The target is a response regulator receiver domain-containing protein.

Target sequence: MTTETKINEKRKHRCVIVDDDPLLVELLEAYINDTPELTLVGSFNNASEAIQILSHEQKIDFLFLDIKMNGISGIEAAIKLRDTVKYLIFITAYSQYAMDAHQVNADQYLLKPVSYSKFISCLNGLLEKNNRQQRLS

Starting binder: NDPGLTPEQRRKLMIKLLLEYHKYVQAGIITHADLDAAHDAFEAGGKKAMKEEMARILKRKAQ

In silico complex, binder last:
Amino acid sequence: MTTETKINEKRKHRCVIVDDDPLLVELLEAYINDTPELTLVGSFNNASEAIQILSHEQKIDFLFLDIKMNGISGIEAAIKLRDTVKYLIFITAYSQYAMDAHQVNADQYLLKPVSYSKFISCLNGLLEKNNRQQRLS
Amino acid sequence: NDPGLTPEQRRKLMIKLLLEYHKYVQAGIITHADLDAAHDAFEAGGKKAMKEEMARILKRKAQ
Repeated sequence: MTTETKINEKRKHRCVIVDDDPLLVELLEAYINDTPELTLVGSFNNASEAIQILSHEQKIDFLFLDIKMNGISGIEAAIKLRDTVKYLIFITAYSQYAMDAHQVNADQYLLKPVSYSKFISCLNGLLEKNNRQQRLS
Repeated sequence: NDPGLTPEQRRKLMIKLLLEYHKYVQAGIITHADLDAAHDAFEAGGKKAMKEEMARILKRKAQ
């Protein structure tokens, strides 16, 4: 509740959204835009396009990824994008894929819709954990 | 809470309402905590509960 609501202020964290529900994309865009420490660098309505474009990009800080999409699933996309993404966060309607998310080393698994408070708490938790681990990388 | 909606339809309705109420956050009329309270109301009692909660929040803010 205290300092953990604050996102790192020194540089903006690069965020990407991949979800075929345009309403959820709009909601997450709004959350990112409300948060000065974040910047949206891409949003994609299908996983194949995201994989094609992101595989050649600079490392992404936060990837928000849906599991059930038309075409390639979010689990398959995660396998292909894992090394390009620092923090992998599934945001999905389906609770039954939590084991699959763990198997692809997802950093967090959140059920739709996500409140702003849960969104920020999730990101702060990941950033705090990484600050401790920075010495090793 | 609304037996006429599938889980997917219910979720899409909730997201649509959250987006509508987010305009009040952008305008500075309510806070994200207020929007979270409306979200919790939807989880407990659906669209009606959410709209009633937002009405209470807006009335409180007007005072």

Nothing here was measured in a lab: the structures and the effect of every edit are computer predictions.

The first mutant is I15M+L18F+D36P. In the starting binder, I15 rests against the target's L23, L24, L27 and P113, L18 touches L27 and P113, and D36 hydrogen bonds to the target's S117. Introducing these edits decreases the predicted affinity, so the starting design remains the parent, the best design so far and the one each mutant is built on. M15 keeps the same partners and F18 adds the target's V114 and S115, but P36 only grazes S117, and the binder's H39 slips off P113. The lost hydrogen bond is a plausible cause, though the three edits can't be separated.

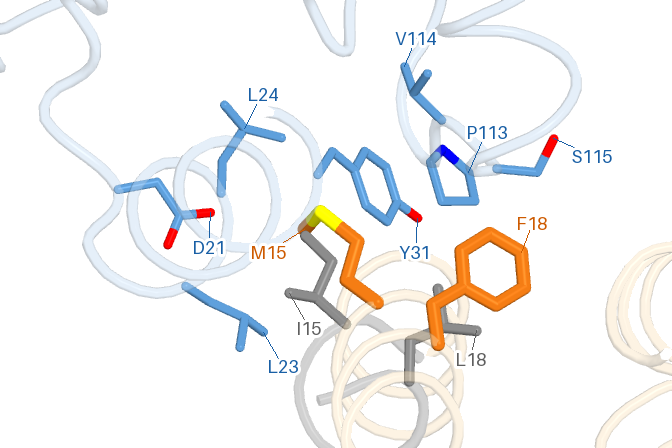
I15M and L18F near the target's L23, L24 and P113, with old side chains in gray, new ones in orange and target residues in blue. Dashes in these pictures mark polar contacts in a single prediction; the text goes by what most predictions agree on, which may be fewer bonds.

K16E reverses a charge on the binder's first helix, where the lysine has no consistent target contact. In terms of predicted binding, the mutant is on par with the parent, which stays. E16 touches the target's L23, but brushing a leucine with a charged side chain probably earns little.

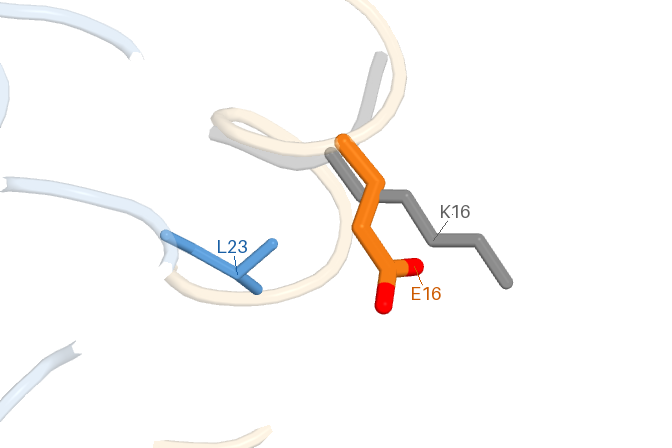
K16E and the target's L23.

K12D alters a first-helix lysine that forms a salt bridge with the target's D21. A quick look at the prediction suggests it is binding-neutral, and it isn't kept. D12 puts a negative charge near D21 and touches the target's L23. Since turning attraction into repulsion costs so little, the salt bridge probably isn't holding much.

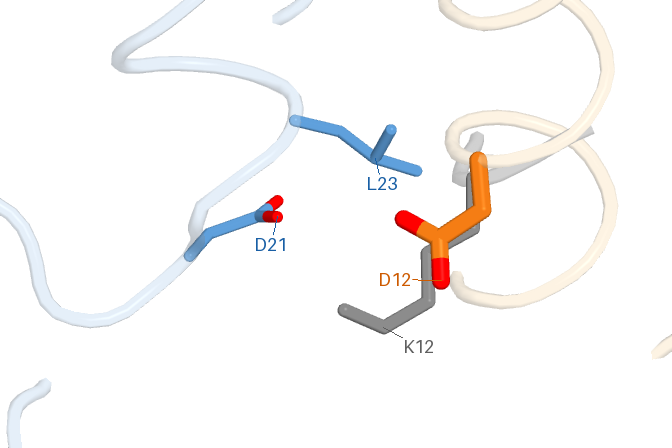
K12D beside the target's D21 and L23.

V25I+T31D+K47Q edits the binder's first helix, a loop and the third helix, at positions with no lasting hold on the target. Versus the parent, this mutant is predicted to bind better, and it becomes the new parent. The new residues don't engage the target either, but the binder's D36 gains a hydrogen bond to the backbone of the target's S117. The effect may be indirect, through how the helices sit, and no single edit can be credited.

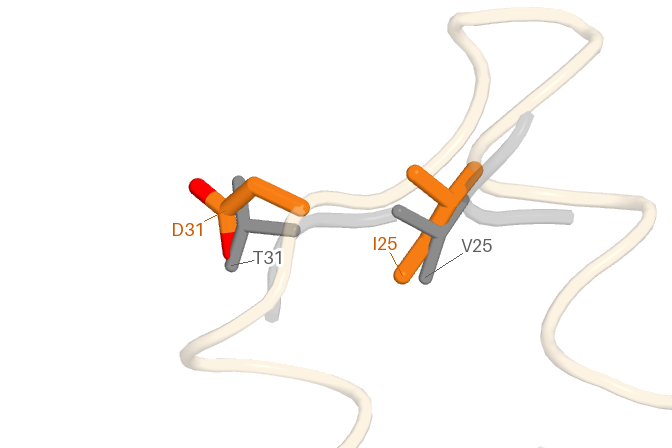
V25I and T31D, with no target residue close enough to draw.

R11V+K12H+M14Y changes three neighbors on the first helix. R11 lies against the target's A93, K112 and P113, K12 pairs with its D21, and M14 touches P113. This variant loses predicted affinity and is set aside. H12 hydrogen bonds to D21 and touches the target's L23, and Y14 still meets P113, but V11 reaches only K112. Valine's short reach could be responsible, as could the tyrosine.

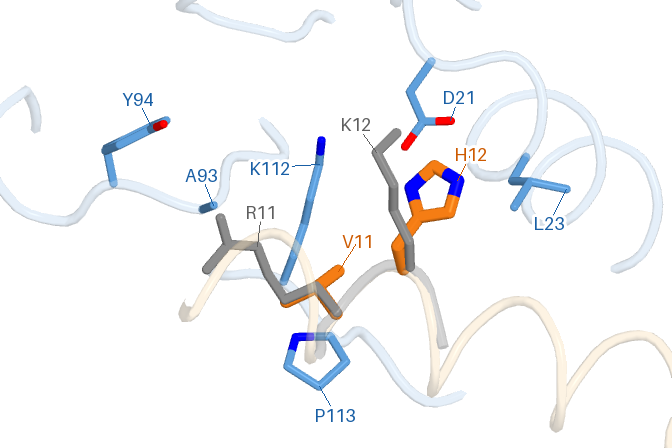
R11V and K12H near the target's D21, L23, A93, K112 and P113.

M14Q swaps the methionine resting on the target's P113 for a polar residue of similar length. Introducing it increases the computed affinity, and it joins the parent. Q14 still touches P113, while the binder's K16 loses a contact with the target's L23. The contacts don't explain the gain.

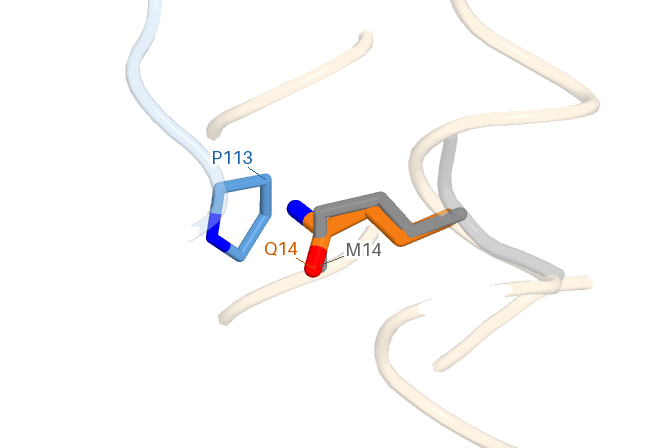
M14Q next to the target's P113.

L19K replaces a first-helix leucine nestled against the target's L23, E26 and L27. In terms of predicted binding, it makes the binder far inferior to the parent, and the leucine stays. K19 touches only E26. Lysine might look like a good partner for that glutamate, but both leucine contacts are gone, which suggests that this spot needs hydrophobic packing more than an opposite charge.

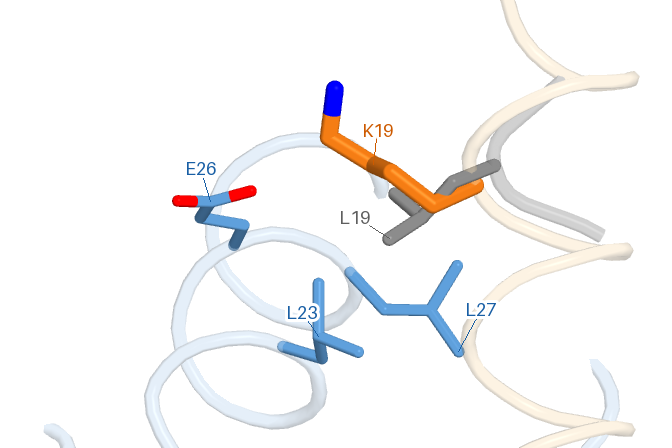
L19K with the target's L23, E26 and L27.

Q14W puts a large aromatic ring where the binder's glutamine meets the target's P113. It seems binding-neutral in the prediction, so Q14 remains. W14 sits on the same proline, and the binder's L18 picks up a contact there too. There appears to be room for bulk, but no reward for it.

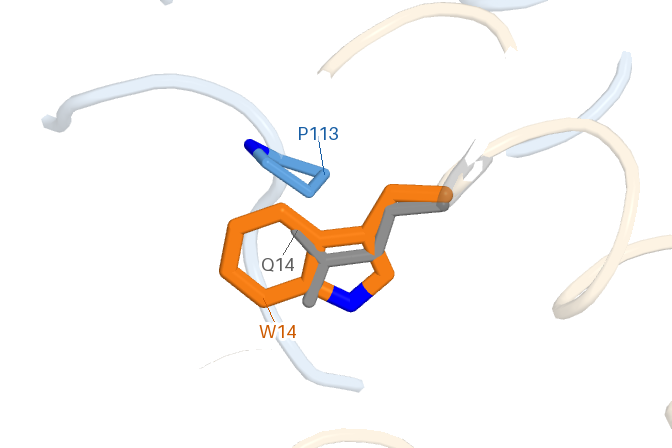
Q14W against the target's P113.

H39F is on the second helix, where the parent's histidine touches only the target's S115. Versus the parent, it is expected to bind better, and it is carried forward. F39 spreads across the target's P113, V114 and S115, and the binder's K16 regains its contact with L23. A slightly larger, nonpolar ring probably covers this largely hydrophobic stretch of loop better than histidine does.

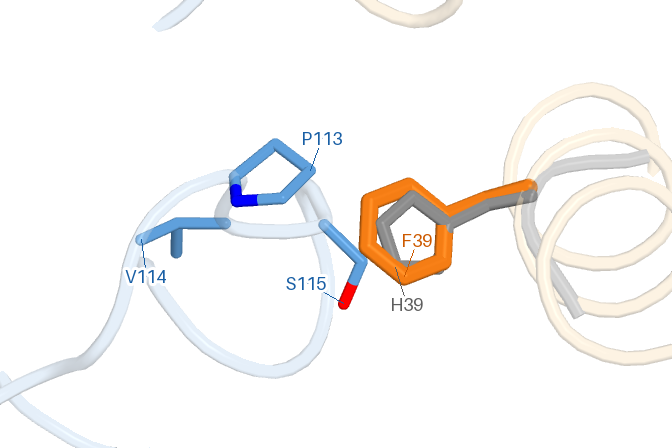
H39F beside the target's P113, V114 and S115.

Q14Y tries another aromatic in place of the glutamine on the target's P113. This variant suffers a large loss of predicted affinity and is dropped. Y14 still touches P113, but the binder's I15 loses the target's L24 and P113, and its D36 loses a hydrogen bond to the backbone of the target's Y116. Tyrosine may nudge the binder out of position. Size alone can't explain it, since tryptophan was tolerated, albeit before F39 arrived nearby.

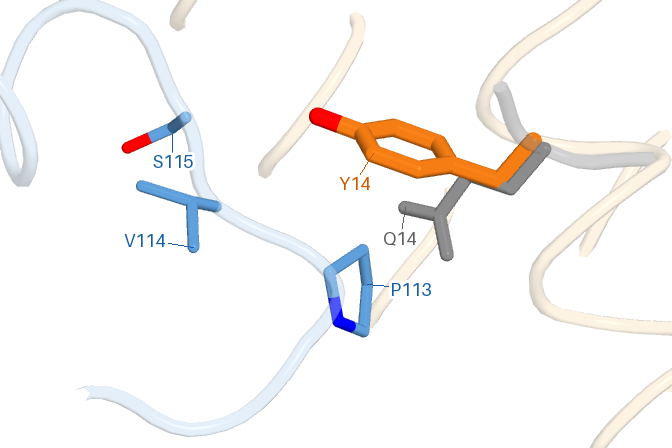
Q14Y near the target's P113, V114 and S115.

K12Q+I15Y+I25S makes three edits along the first helix. K12 pairs with the target's D21 and touches L23, I15 sits among its L23, L24, L27 and P113, and I25 just brushes its D34. Introducing them leaves the predicted affinity essentially unchanged, and the parent stays. Q12 trades the salt bridge for a hydrogen bond, Y15 keeps all of isoleucine's partners, S25 makes no stable contact, and the binder's R11 loses the target's A93. Position 15 seems able to take a bigger hydrophobic residue, at least in this company.

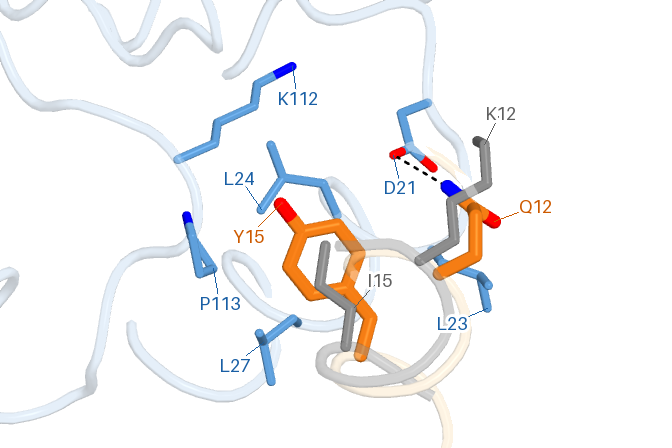
I15Y and K12Q with the target's D21, L23, L24, L27 and P113.

F39V shrinks the binder's ring lying over the target's P113, V114 and S115. For predicted binding, this leaves the mutant far behind the parent, so F39 is retained. V39 no longer holds any target contact. The binder's K12 also loses the target's L23, H32 stops packing against the target's D34, and D36 loses its bond to the Y116 backbone. Being hydrophobic is apparently not enough: the side chain has to reach the loop.

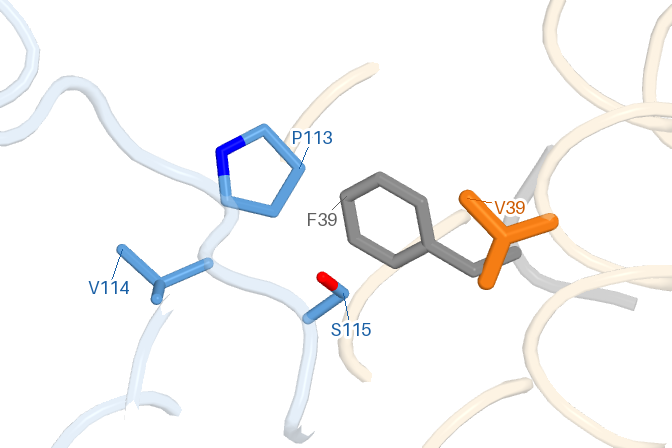
F39V and the target's P113, V114 and S115.

D36T edits the second-helix aspartate that hydrogen bonds to the target's Y116 and S117 backbone and to the S117 side chain. The prediction suggests it hurts binding badly, and it isn't kept. T36 hardly reaches S117. The binder's F39 loses the target's V114 and K12 loses L23, though L19 gains L23. A carboxylate can accept several hydrogen bonds at the start of a target helix, which threonine's lone hydroxyl probably can't match. This also fits the earlier setback with D36P.

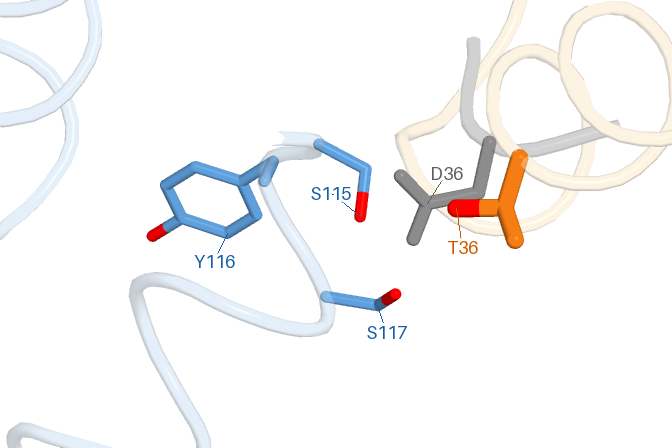
D36T near the target's S115, Y116 and S117.

E43A trims a second-helix glutamate that has no regular contact with the target. Versus the parent, it is predicted to bind about equally well, and the parent is unchanged. A43 makes no contact either, and the binder's K16 lets go of the target's L23. Neither the glutamate nor that contact seems to matter much.

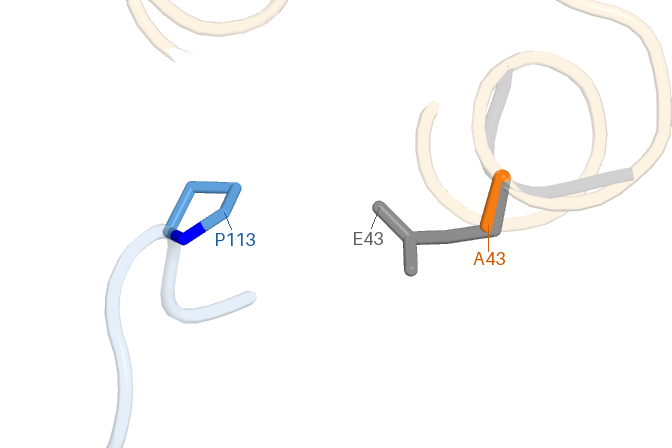
E43A with the target's P113.

F39E puts a negative charge in place of the binder's ring on the target's P113, V114 and S115. The variant loses a great deal of predicted affinity and is discarded. E39 touches only S115. As with valine, the binder's H32 packing and its D36 bond to the target's Y116 go, and here I15 also loses the target's L24. A carboxylate is likely a poor cover for proline and valine, and the ring may help seat the rest of the interface.

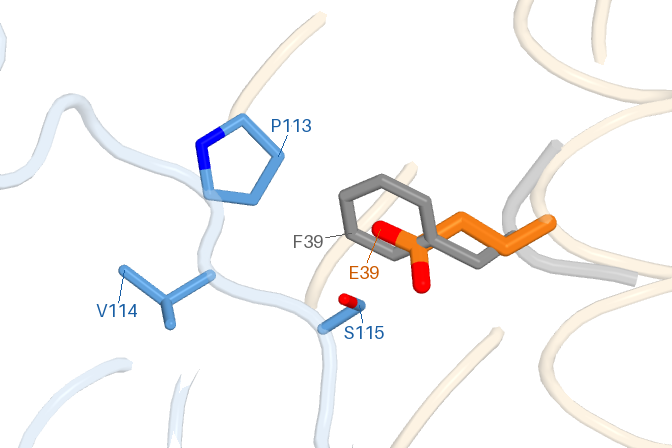
F39E beside the target's P113, V114 and S115.

K12R+Q14D+H22Q spans much of the first helix. K12 contacts the target's D21 and L23, Q14 touches its P113, and H22 rests on its A30 and D34, hydrogen bonding to the latter. Introducing these edits sharply decreases the predicted affinity, and none is kept. R12 preserves the salt bridge, and Q22 keeps the hydrogen bond while packing against the target's A30 and Y31. D14, however, loses P113, as do the binder's R11 and I15, and R11 also loses the target's K112. The binder's F42 does gain P113, but weakened packing around that proline is a likely culprit, even if no one edit can be blamed.

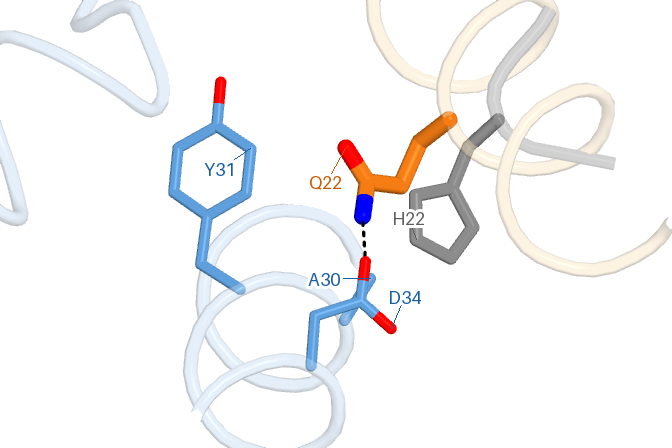
H22Q with the target's A30, Y31 and D34.

The best design overall is the parent carrying M14Q+V25I+T31D+H39F+K47Q. It is predicted to bind far better than the start, with a confidently modelled interface.

Final binder: NDPGLTPEQRRKLQIKLLLEYHKYIQAGIIDHADLDAAFDAFEAGGQKAMKEEMARILKRKAQ

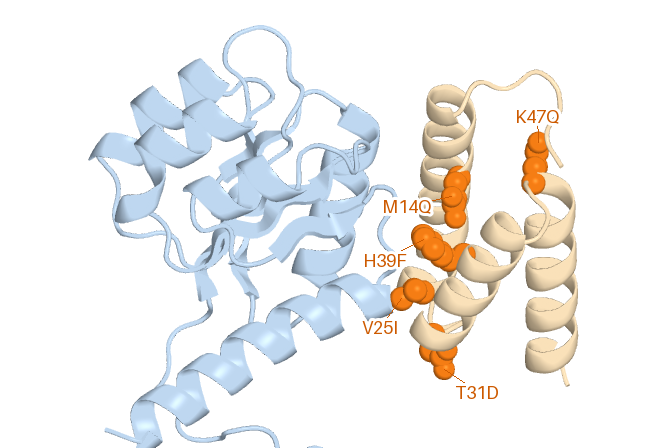
The final complex, with the target in pale blue, the binder in pale orange and the side chains that differ from the start as orange spheres.

The predictions favor a binder that covers two neighboring hydrophobic areas of the target: the helix face bearing L23, L24 and L27, and the loop around P113. On the binder's first helix, I15, L18 and L19 supply the nonpolar packing. Position 19 favors leucine over lysine despite the target's nearby E26, while position 15 appears more forgiving. On the second helix, position 39 does best with phenylalanine lying across the target's P113, V114 and S115, and position 36 with an aspartate that hydrogen bonds to its Y116 and S117. Shrinking or charging the former, or putting threonine at the latter, carries a large predicted cost.

Around that core, the favored design keeps R11 along the target's A93, K112 and P113, and H22 and H32 hydrogen bonded to its D34, though none of these was edited alone. Binder position 14 favors glutamine, tolerated tryptophan in an earlier parent, and fares badly with tyrosine. The charges at binder positions 12, 16 and 43 seem to matter little, even the salt bridge to the target's D21. Above all, the predictions favor keeping the target's leucines and P113 covered and the aspartate's hydrogen bonds intact.